The starting design was a 74-residue minibinder that lay with its sixth strand paired, backbone to backbone, along the N-terminal stretch of its target, a Ciliary BBSome complex subunit 2 N-terminal domain-containing protein from Filarioidea.

Target sequence: MLNLRPDFTYGISHHVVSGCARFGVIDDTEQAQLIVATTTNKVIIHDNETVLNVNEKIRALEVIKFDGIYDLIVVGTVCGILVYDAYKNMTLIKRELTDGVNCLQVGKFHTYDKLIFCGGNCAIWGLDTKGNDAFWTVTGDNVLSLCLSDIDNDGVNEACF

Starting binder sequence: GTITIEFGDLIIIIDLDDDTITVRVKPKDDDDDDPDAEVDVVAVKYPNSGKTSKVIIVVSYGGSATIFVFRVEN

Here is the predicted structure of the unmutated complex.
């Protein structure tokens, strides 16, 4: 049985993009921080009161560790993908993707320990953690959600969309 | 179980059933039309166990958002 206790409440003068709220450990405070993406093209980090101006319409947000010790902020926009390191205060990856990014997943796939799946308008792009192409495929419709699952139980994830 | 939270002009109803979390937002005044609020729920999970550690409830209303964060008590 889940027992939920109020932790805190945070108000902002922006709307939050649907599904674009996460917690992550993004710096050496080692405290998980609330991270949200807004309809005003910003990513807001609550504890630092840091605002990242993405300047593109945000469609997807993930906060997840790549090869380092801190979580990275992964932003999918109508124009592509951006991966931001809040500890170093720098953008690690910025790729223009013709079909944009409506949804994101990051996980183990084939030979990649972590692959970034970007579901866009009638396409899926797979990028490695350096931002290089791993694959691209055409879909029959706009990709609005993604999951990774070992559907055939062979120890390798398959992508579902 | 059901948890009801009164917040300003809104009533937030959280329904916890079989590890499913459902959130509804209603106006406090019953004679109002359905509120023009968007609600989103995000479960934060421990990476190793997949168990829920926090729940984020985002209520976007009136040009602003209020983000309620709940911790799971063991």
């Amino acid at each position: 049985m889940l027992n939920l206790r109020p932790d805190f409440t945070y108000g902002i003068s922006h709307h939050v993009v649907s599904g674009c709220a996460r917690f992550g450990v993004i710096d050496d405070t080692e405290q998980a921080q609330l991270i949200v993406a807004t309809t005003t093209n910003k990513v807001i980090i609550h504890d630092n009161e840091t605002v990242l101006n993405v300047n593109e319409k945000i469609r997807a947000l993930e906060v997840i560790k790549f090869d380092g010790i801190y979580d990275l902020i992964v932003v999918g926009t109508v124009c592509g993908i951006l991966v931001y390191d809040a500890y170093k205060n720098m953008t690690l990856i910025k790729r223009e993707l013709t079909d944009g990014v409506n949804c994101l997943q990051v996980g183990k796939f084939h030979t990649y320990d972590k692959l970034i799946f970007c579901g866009g308008n009638c396409a899926i792009w797979g990028l490695d953690t350096k931002g290089n192409d791993a694959f691209w495929t055409v879909t029959g419709d706009n990709v609005l959600s993604l999951c990774l699952s070992d559907i055939d139980n062979d120890g390798v994830n398959e992508a579902c969309f | 179980g059901t948890i009801t939270i009164e917040f300003g002009d809104l009533i937030i109803i959280i329904d916890l059933d079989d590890d499913t979390i459902t959130v509804r937002v209603k106006p406090k005044d019953d004679d109002d039309d359905d509120p023009d609020a968007e609600v989103d729920v995000v479960a934060v999970k421990y990476p190793n166990s997949g168990k829920t550690s926090k729940v984020i409830i985002v209520v976007s209303y009136g040009g602003s958002a209020t983000i309620f964060v709940f911790r799971v008590e063991n």

Binder A65, I67, V69, R71 and E73 made the pairing, which ran from target H14 to N3. Side chains of strands 4 and 5 met target H15, V16, S18 and A21 to F23, while binder L16, V55 and F70 gathered around target L4. All structures were computed, and each mutation's effect was inferred from how the predicted interface was rated, not from measurement.

The F70Q mutant was predicted to bind far more weakly than the starting design. The phenylalanine had rested against target L4, R5 and P6, and with glutamine the binder could not be placed reliably. A flexible amide was probably a poor substitute for a broad ring beside leucine and proline.

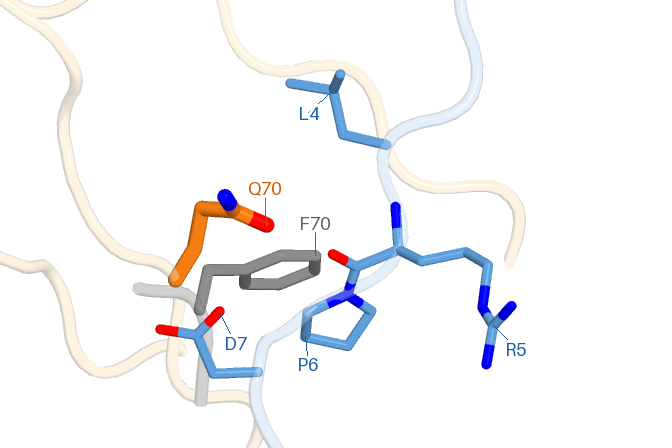
F70Q and target L4, R5, P6 and D7, with the old side chain gray, the new one orange and target residues blue. In every panel, a dashed line is a polar contact in that particular model; the text goes by what most predictions agree on, which may be fewer bonds.

For F7Y, predicted affinity stayed about the same. Binder F7, in strand 1, had no consistent contact with the target, whereas tyrosine reached target T9. That contact apparently added little, and the mutation was not kept.

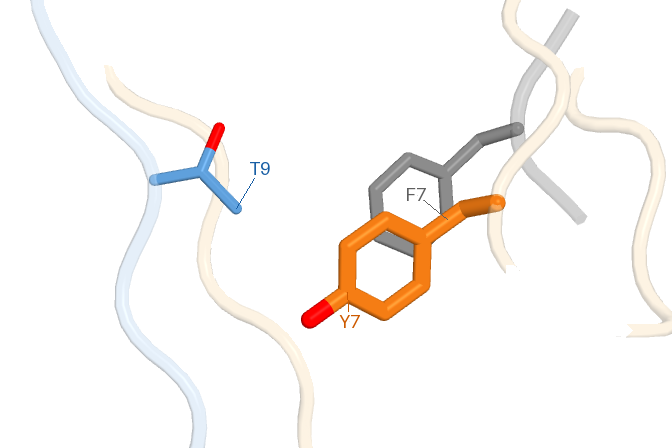
F7Y beside target T9.

When V42I was modeled, the complex was stabilized. Valine in strand 4 had only grazed target A21 and R22, but isoleucine settled against G19 and A21, although binder I56 lost contact with target L34. The extra carbon plausibly filled space left by these two small residues. This mutant became the best design so far.

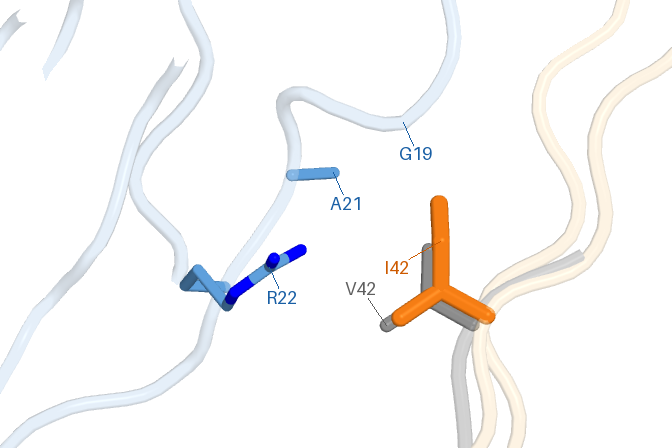
V42I with target G19, A21 and R22.

With F70Y added, the binder's predicted hold on the target was essentially unchanged. Tyrosine covered target L4, R5 and P6 as phenylalanine had, suggesting that the ring mattered and a hydroxyl was merely tolerated. F70 was retained.

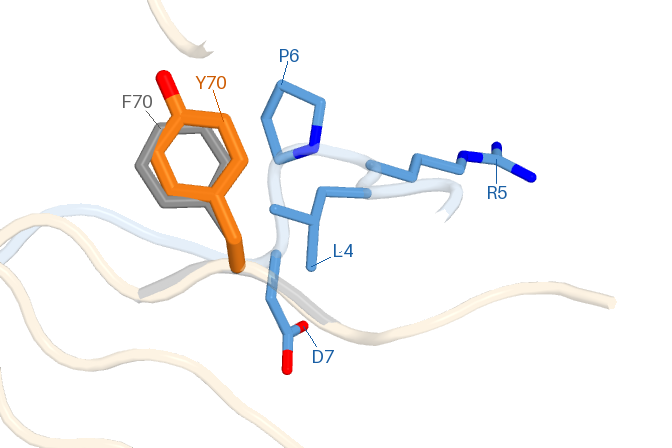
F70Y with target L4, R5, P6 and D7.

The F68I/F70E pair lowered computed affinity. Isoleucine only brushed target F8 and T9, where F68 had leaned on T9, and glutamate kept L4 but lost R5 and P6. Binder V55 also left target L4, and gains elsewhere did not compensate. The result was consistent with a need for the ring at 70, though either mutation could have contributed.

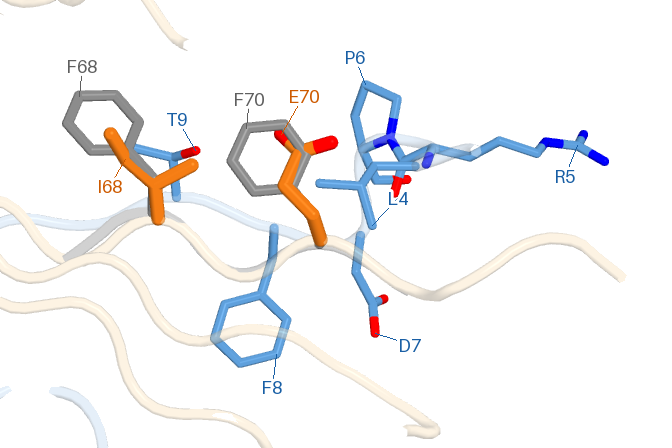
F68I/F70E with target residues L4 to T9.

The modeled binding of I56M/F68E was on par with that of the best design so far. Methionine in strand 5 preserved the contacts with target A21, R22 and F23, while glutamate stayed against T9 and hydrogen-bonded to it. Threonine offers both a methyl and a hydroxyl, which may explain why a polar neighbor was acceptable. Neither mutation was kept.

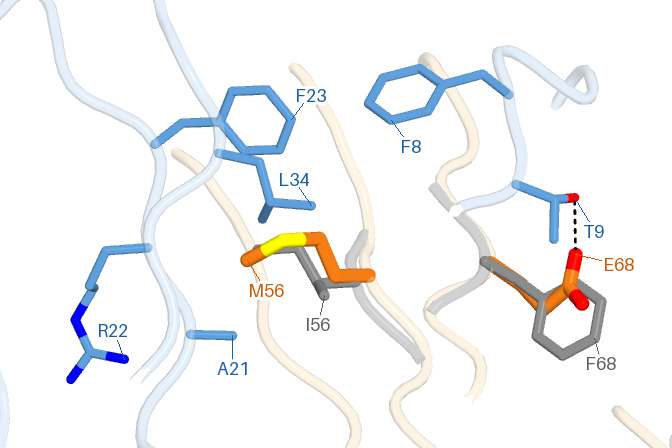
I56M/F68E with target F8, T9, A21, R22, F23 and L34.

For D40V/I42E, predicted affinity fell sharply. Valine still touched target S18 but could not make the aspartate's hydrogen bond to the G19 backbone. Glutamate at 42 took over that bond and formed a salt bridge with target R22, yet lost the packing on A21. The new polar contacts seemed a poor exchange for the earlier arrangement, although the two mutations' effects could not be separated.

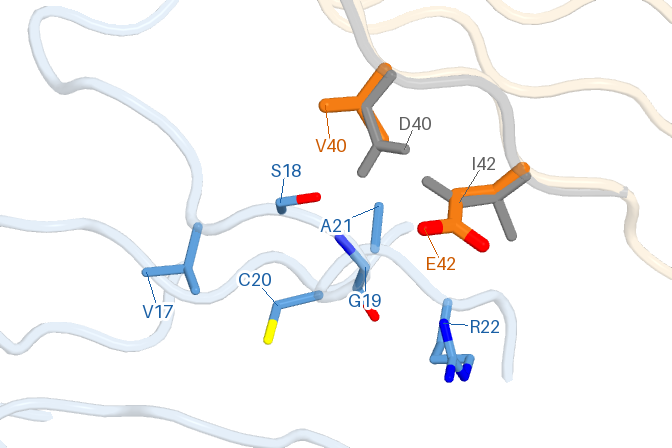
D40V/I42E with target residues V17 to R22.

Modeling V69L destabilized the complex. Leucine kept the backbone pairing and packing with target D7 and F8 but lost F23. Binder I42 also left target G19, and binder V72 left target L2, while a few contacts formed elsewhere. The shorter, β-branched valine probably fitted this site in the paired strand better.

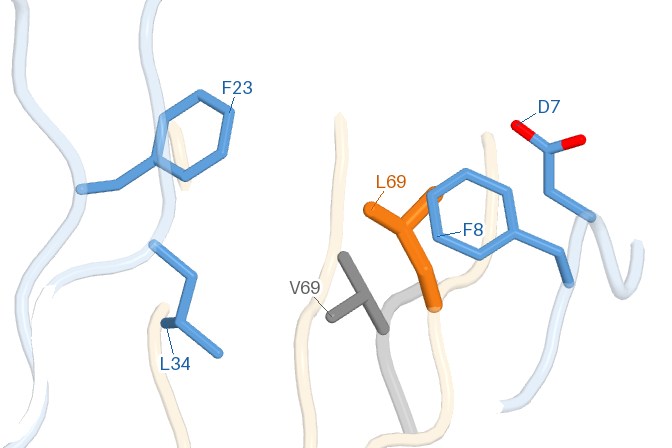
V69L with target D7, F8, F23 and L34.

With G1Q/V72L present, the binder's hold was predicted to tighten. Glycine had made no lasting contact, whereas glutamine lay against target N3 and L4 and hydrogen-bonded to the L4 backbone. Leucine at 72 added N3 to the valine's contacts with L2 and L4. Binder L16 also reached N3, though binder E73 lost its salt bridge with target R5. Fuller enclosure of the target's N-terminus may explain the gain, which belonged to the pair. Both joined V42I in the best design so far.

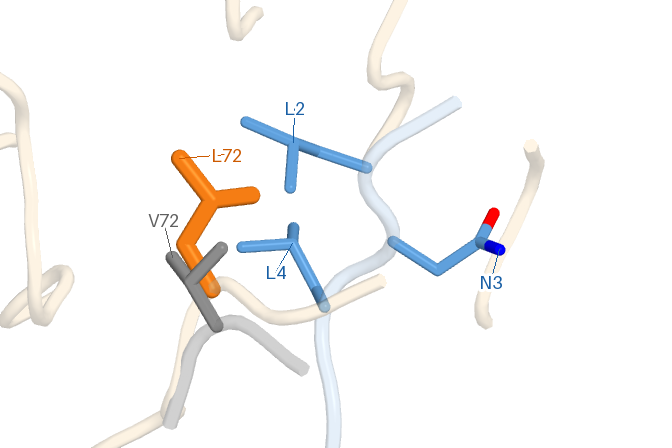
V72L with target L2, N3 and L4.

The I3Y/D40E combination reduced predicted affinity. In strand 1, tyrosine lay on target P6 instead of L4, where isoleucine had been, and binder L72 lost target N3. Glutamate at 40 kept the aspartate's contacts and added a hydrogen bond to target S18. The contact changes therefore hinted at poorer packing on the target's N-terminus, without ruling out a cost from the longer acid.

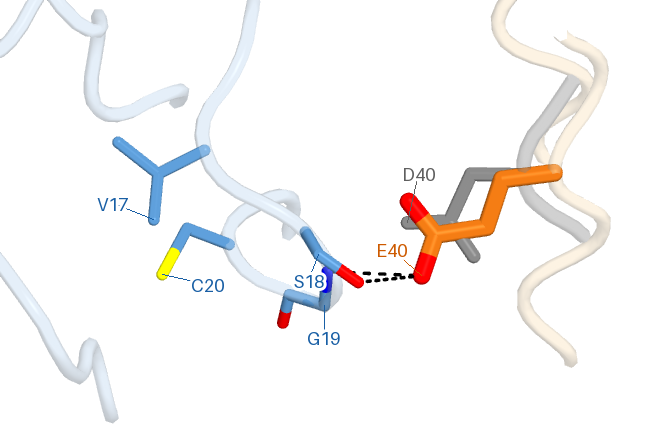
D40E with target V17, S18, G19 and C20.

The G63Y/F70L mutant was computed to bind more weakly than the best design so far. In the loop before strand 6, the backbone hydrogen bond from residue 63 moved from target H15 to H14. Leucine at 70 still met target L4, R5 and P6, but binder L16 and L72 both lost N3. The loop may have needed glycine's flexibility, or leucine may have covered the site less well than a ring.

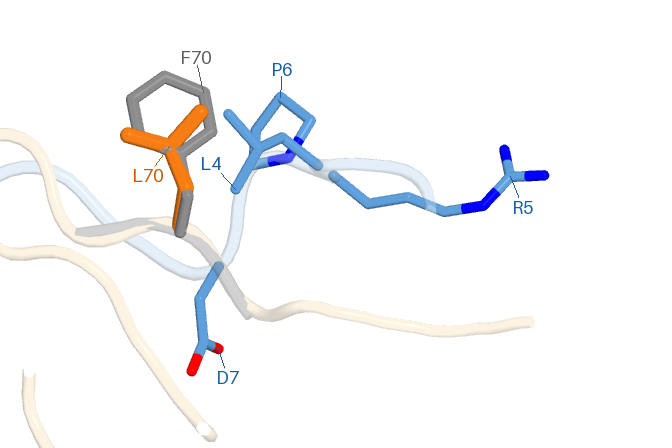
F70L with target L4, R5, P6 and D7.

For D40K/I42V, expected affinity dropped steeply. Lysine stayed against target S18 but lost the hydrogen bond to the G19 backbone, and valine again only skimmed A21 and R22. The reversion undid an earlier gain, so lysine could not take all the blame, although an amine cannot accept a backbone hydrogen bond as a carboxylate can.

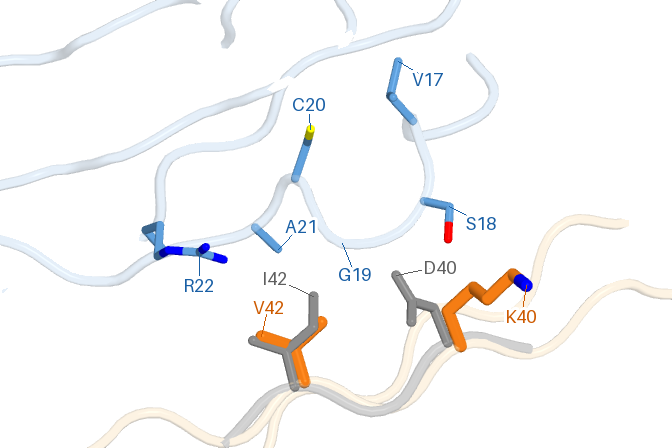
D40K/I42V with target residues V17 to R22.

When E73S was modeled, the complex was largely unaffected. Serine near the end of strand 6 maintained the backbone pairing with target N3 but gave up the contact with R5, and binder R71 lost a salt bridge with target D7. The backbone seemed to matter more here than the side chain. E73 remained.

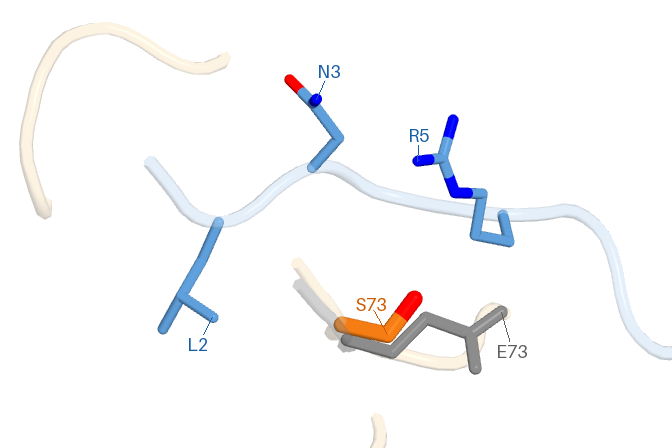
E73S with target L2, N3 and R5.

With K54N, the binder's predicted grip loosened. Asparagine in strand 5 still touched target F23 but lacked the lysine's salt bridge with D7. Binder I56 also shifted from target F23 to L34, and binder L72 lost N3. A long, positive side chain probably suited the site because it could lie along the ring and also reach the acid.

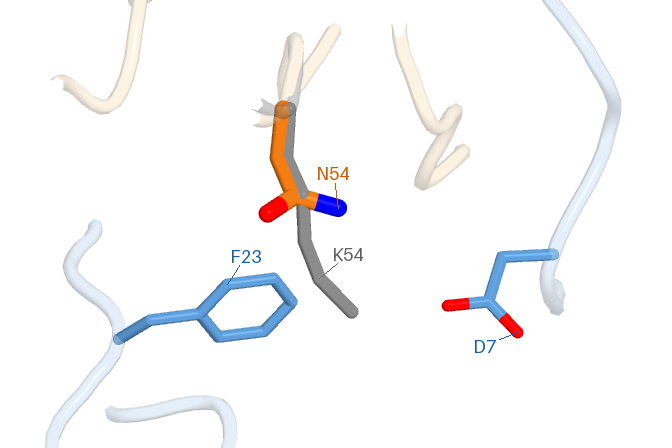
K54N with target D7 and F23.

S64E left computed affinity about where it was. At the start of strand 6, serine and glutamate alike made only glancing contact with target I12 to H15, which probably explained the indifference. Binder S60 gained a hydrogen bond to the target V16 backbone without evident benefit, and the mutation was set aside.

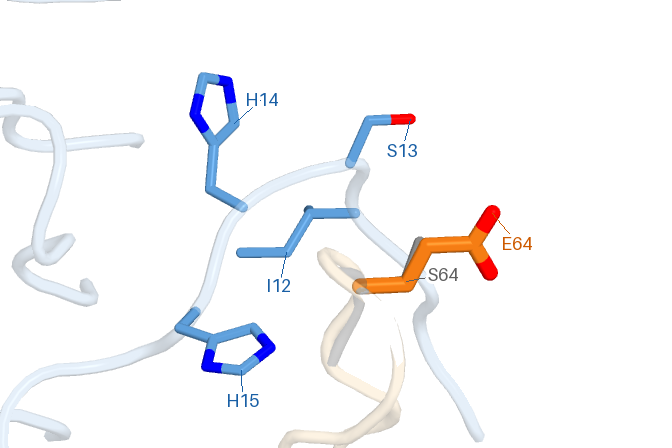
S64E with target I12, S13, H14 and H15.

The V58I/S60N mutant was predicted to bind more strongly than the best design so far. In strand 5, isoleucine rested on target V16 as valine had, while asparagine kept the H15 contact and hydrogen-bonded to the V16 backbone. Binder G62 took over a backbone bond to H15 from G63, binder I67 gained packing on target Y10, and binder I56 lost R22. A similar V16 bond had appeared with S64E to no advantage, so a closer overall fit may have mattered more. Both mutations were kept, with neither tested alone.

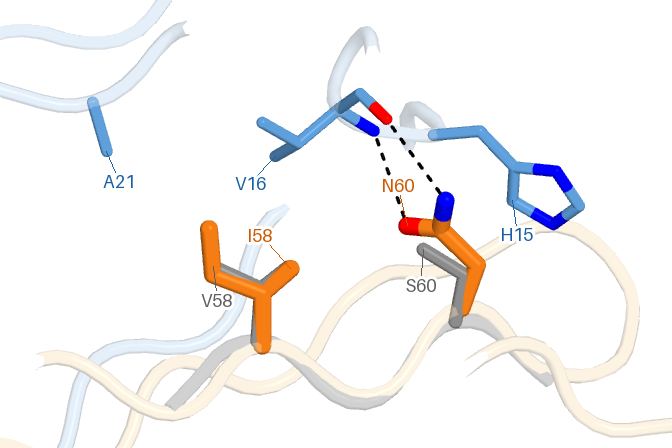
V58I/S60N with target H15, V16 and A21.

This mutant, carrying G1Q/V42I/V58I/S60N/V72L, was the best design overall. Its interface was confidently modeled, and its predicted binding was far stronger than at the start.

Final binder sequence: QTITIEFGDLIIIIDLDDDTITVRVKPKDDDDDDPDAEVDVIAVKYPNSGKTSKVIIIVNYGGSATIFVFRLEN

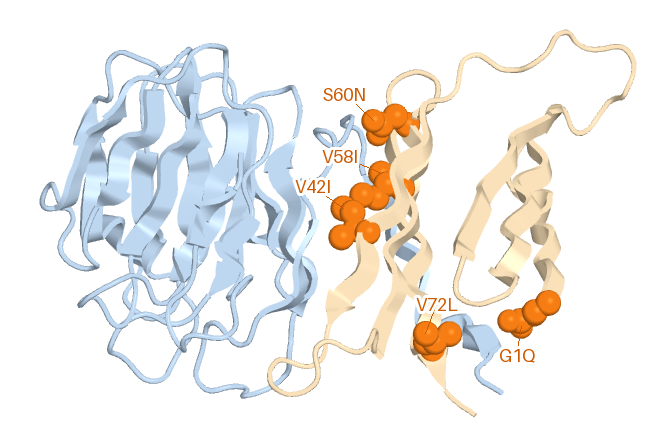
The final complex, with the target pale blue, the binder pale orange and side chains that differ from the start as orange spheres.

Taken together, the predictions favored a binder strand paired along target N3 to H14 and supported by closely fitted side chains. On the binder, they favored an aromatic ring at 70 over target L4 to P6, valine at 69 against F8 and F23, isoleucine at 42 over G19 and A21, and lysine at 54 beside D7. Q1 with L72 helped around the target's N-terminus, as did I58 with N60 at target H15 and V16. Aspartate at 40, bonded to the target G19 backbone, looked worth keeping, though it was never changed alone. Binder positions 7, 64 and 73 tolerated the substitutions tried, as did 56 and 68 in the I56M/F68E pair. The predictions argued against removing the ring at 70, placing leucine at 69, losing the lysine at 54, or replacing D40 and I42 together, even for a new salt bridge.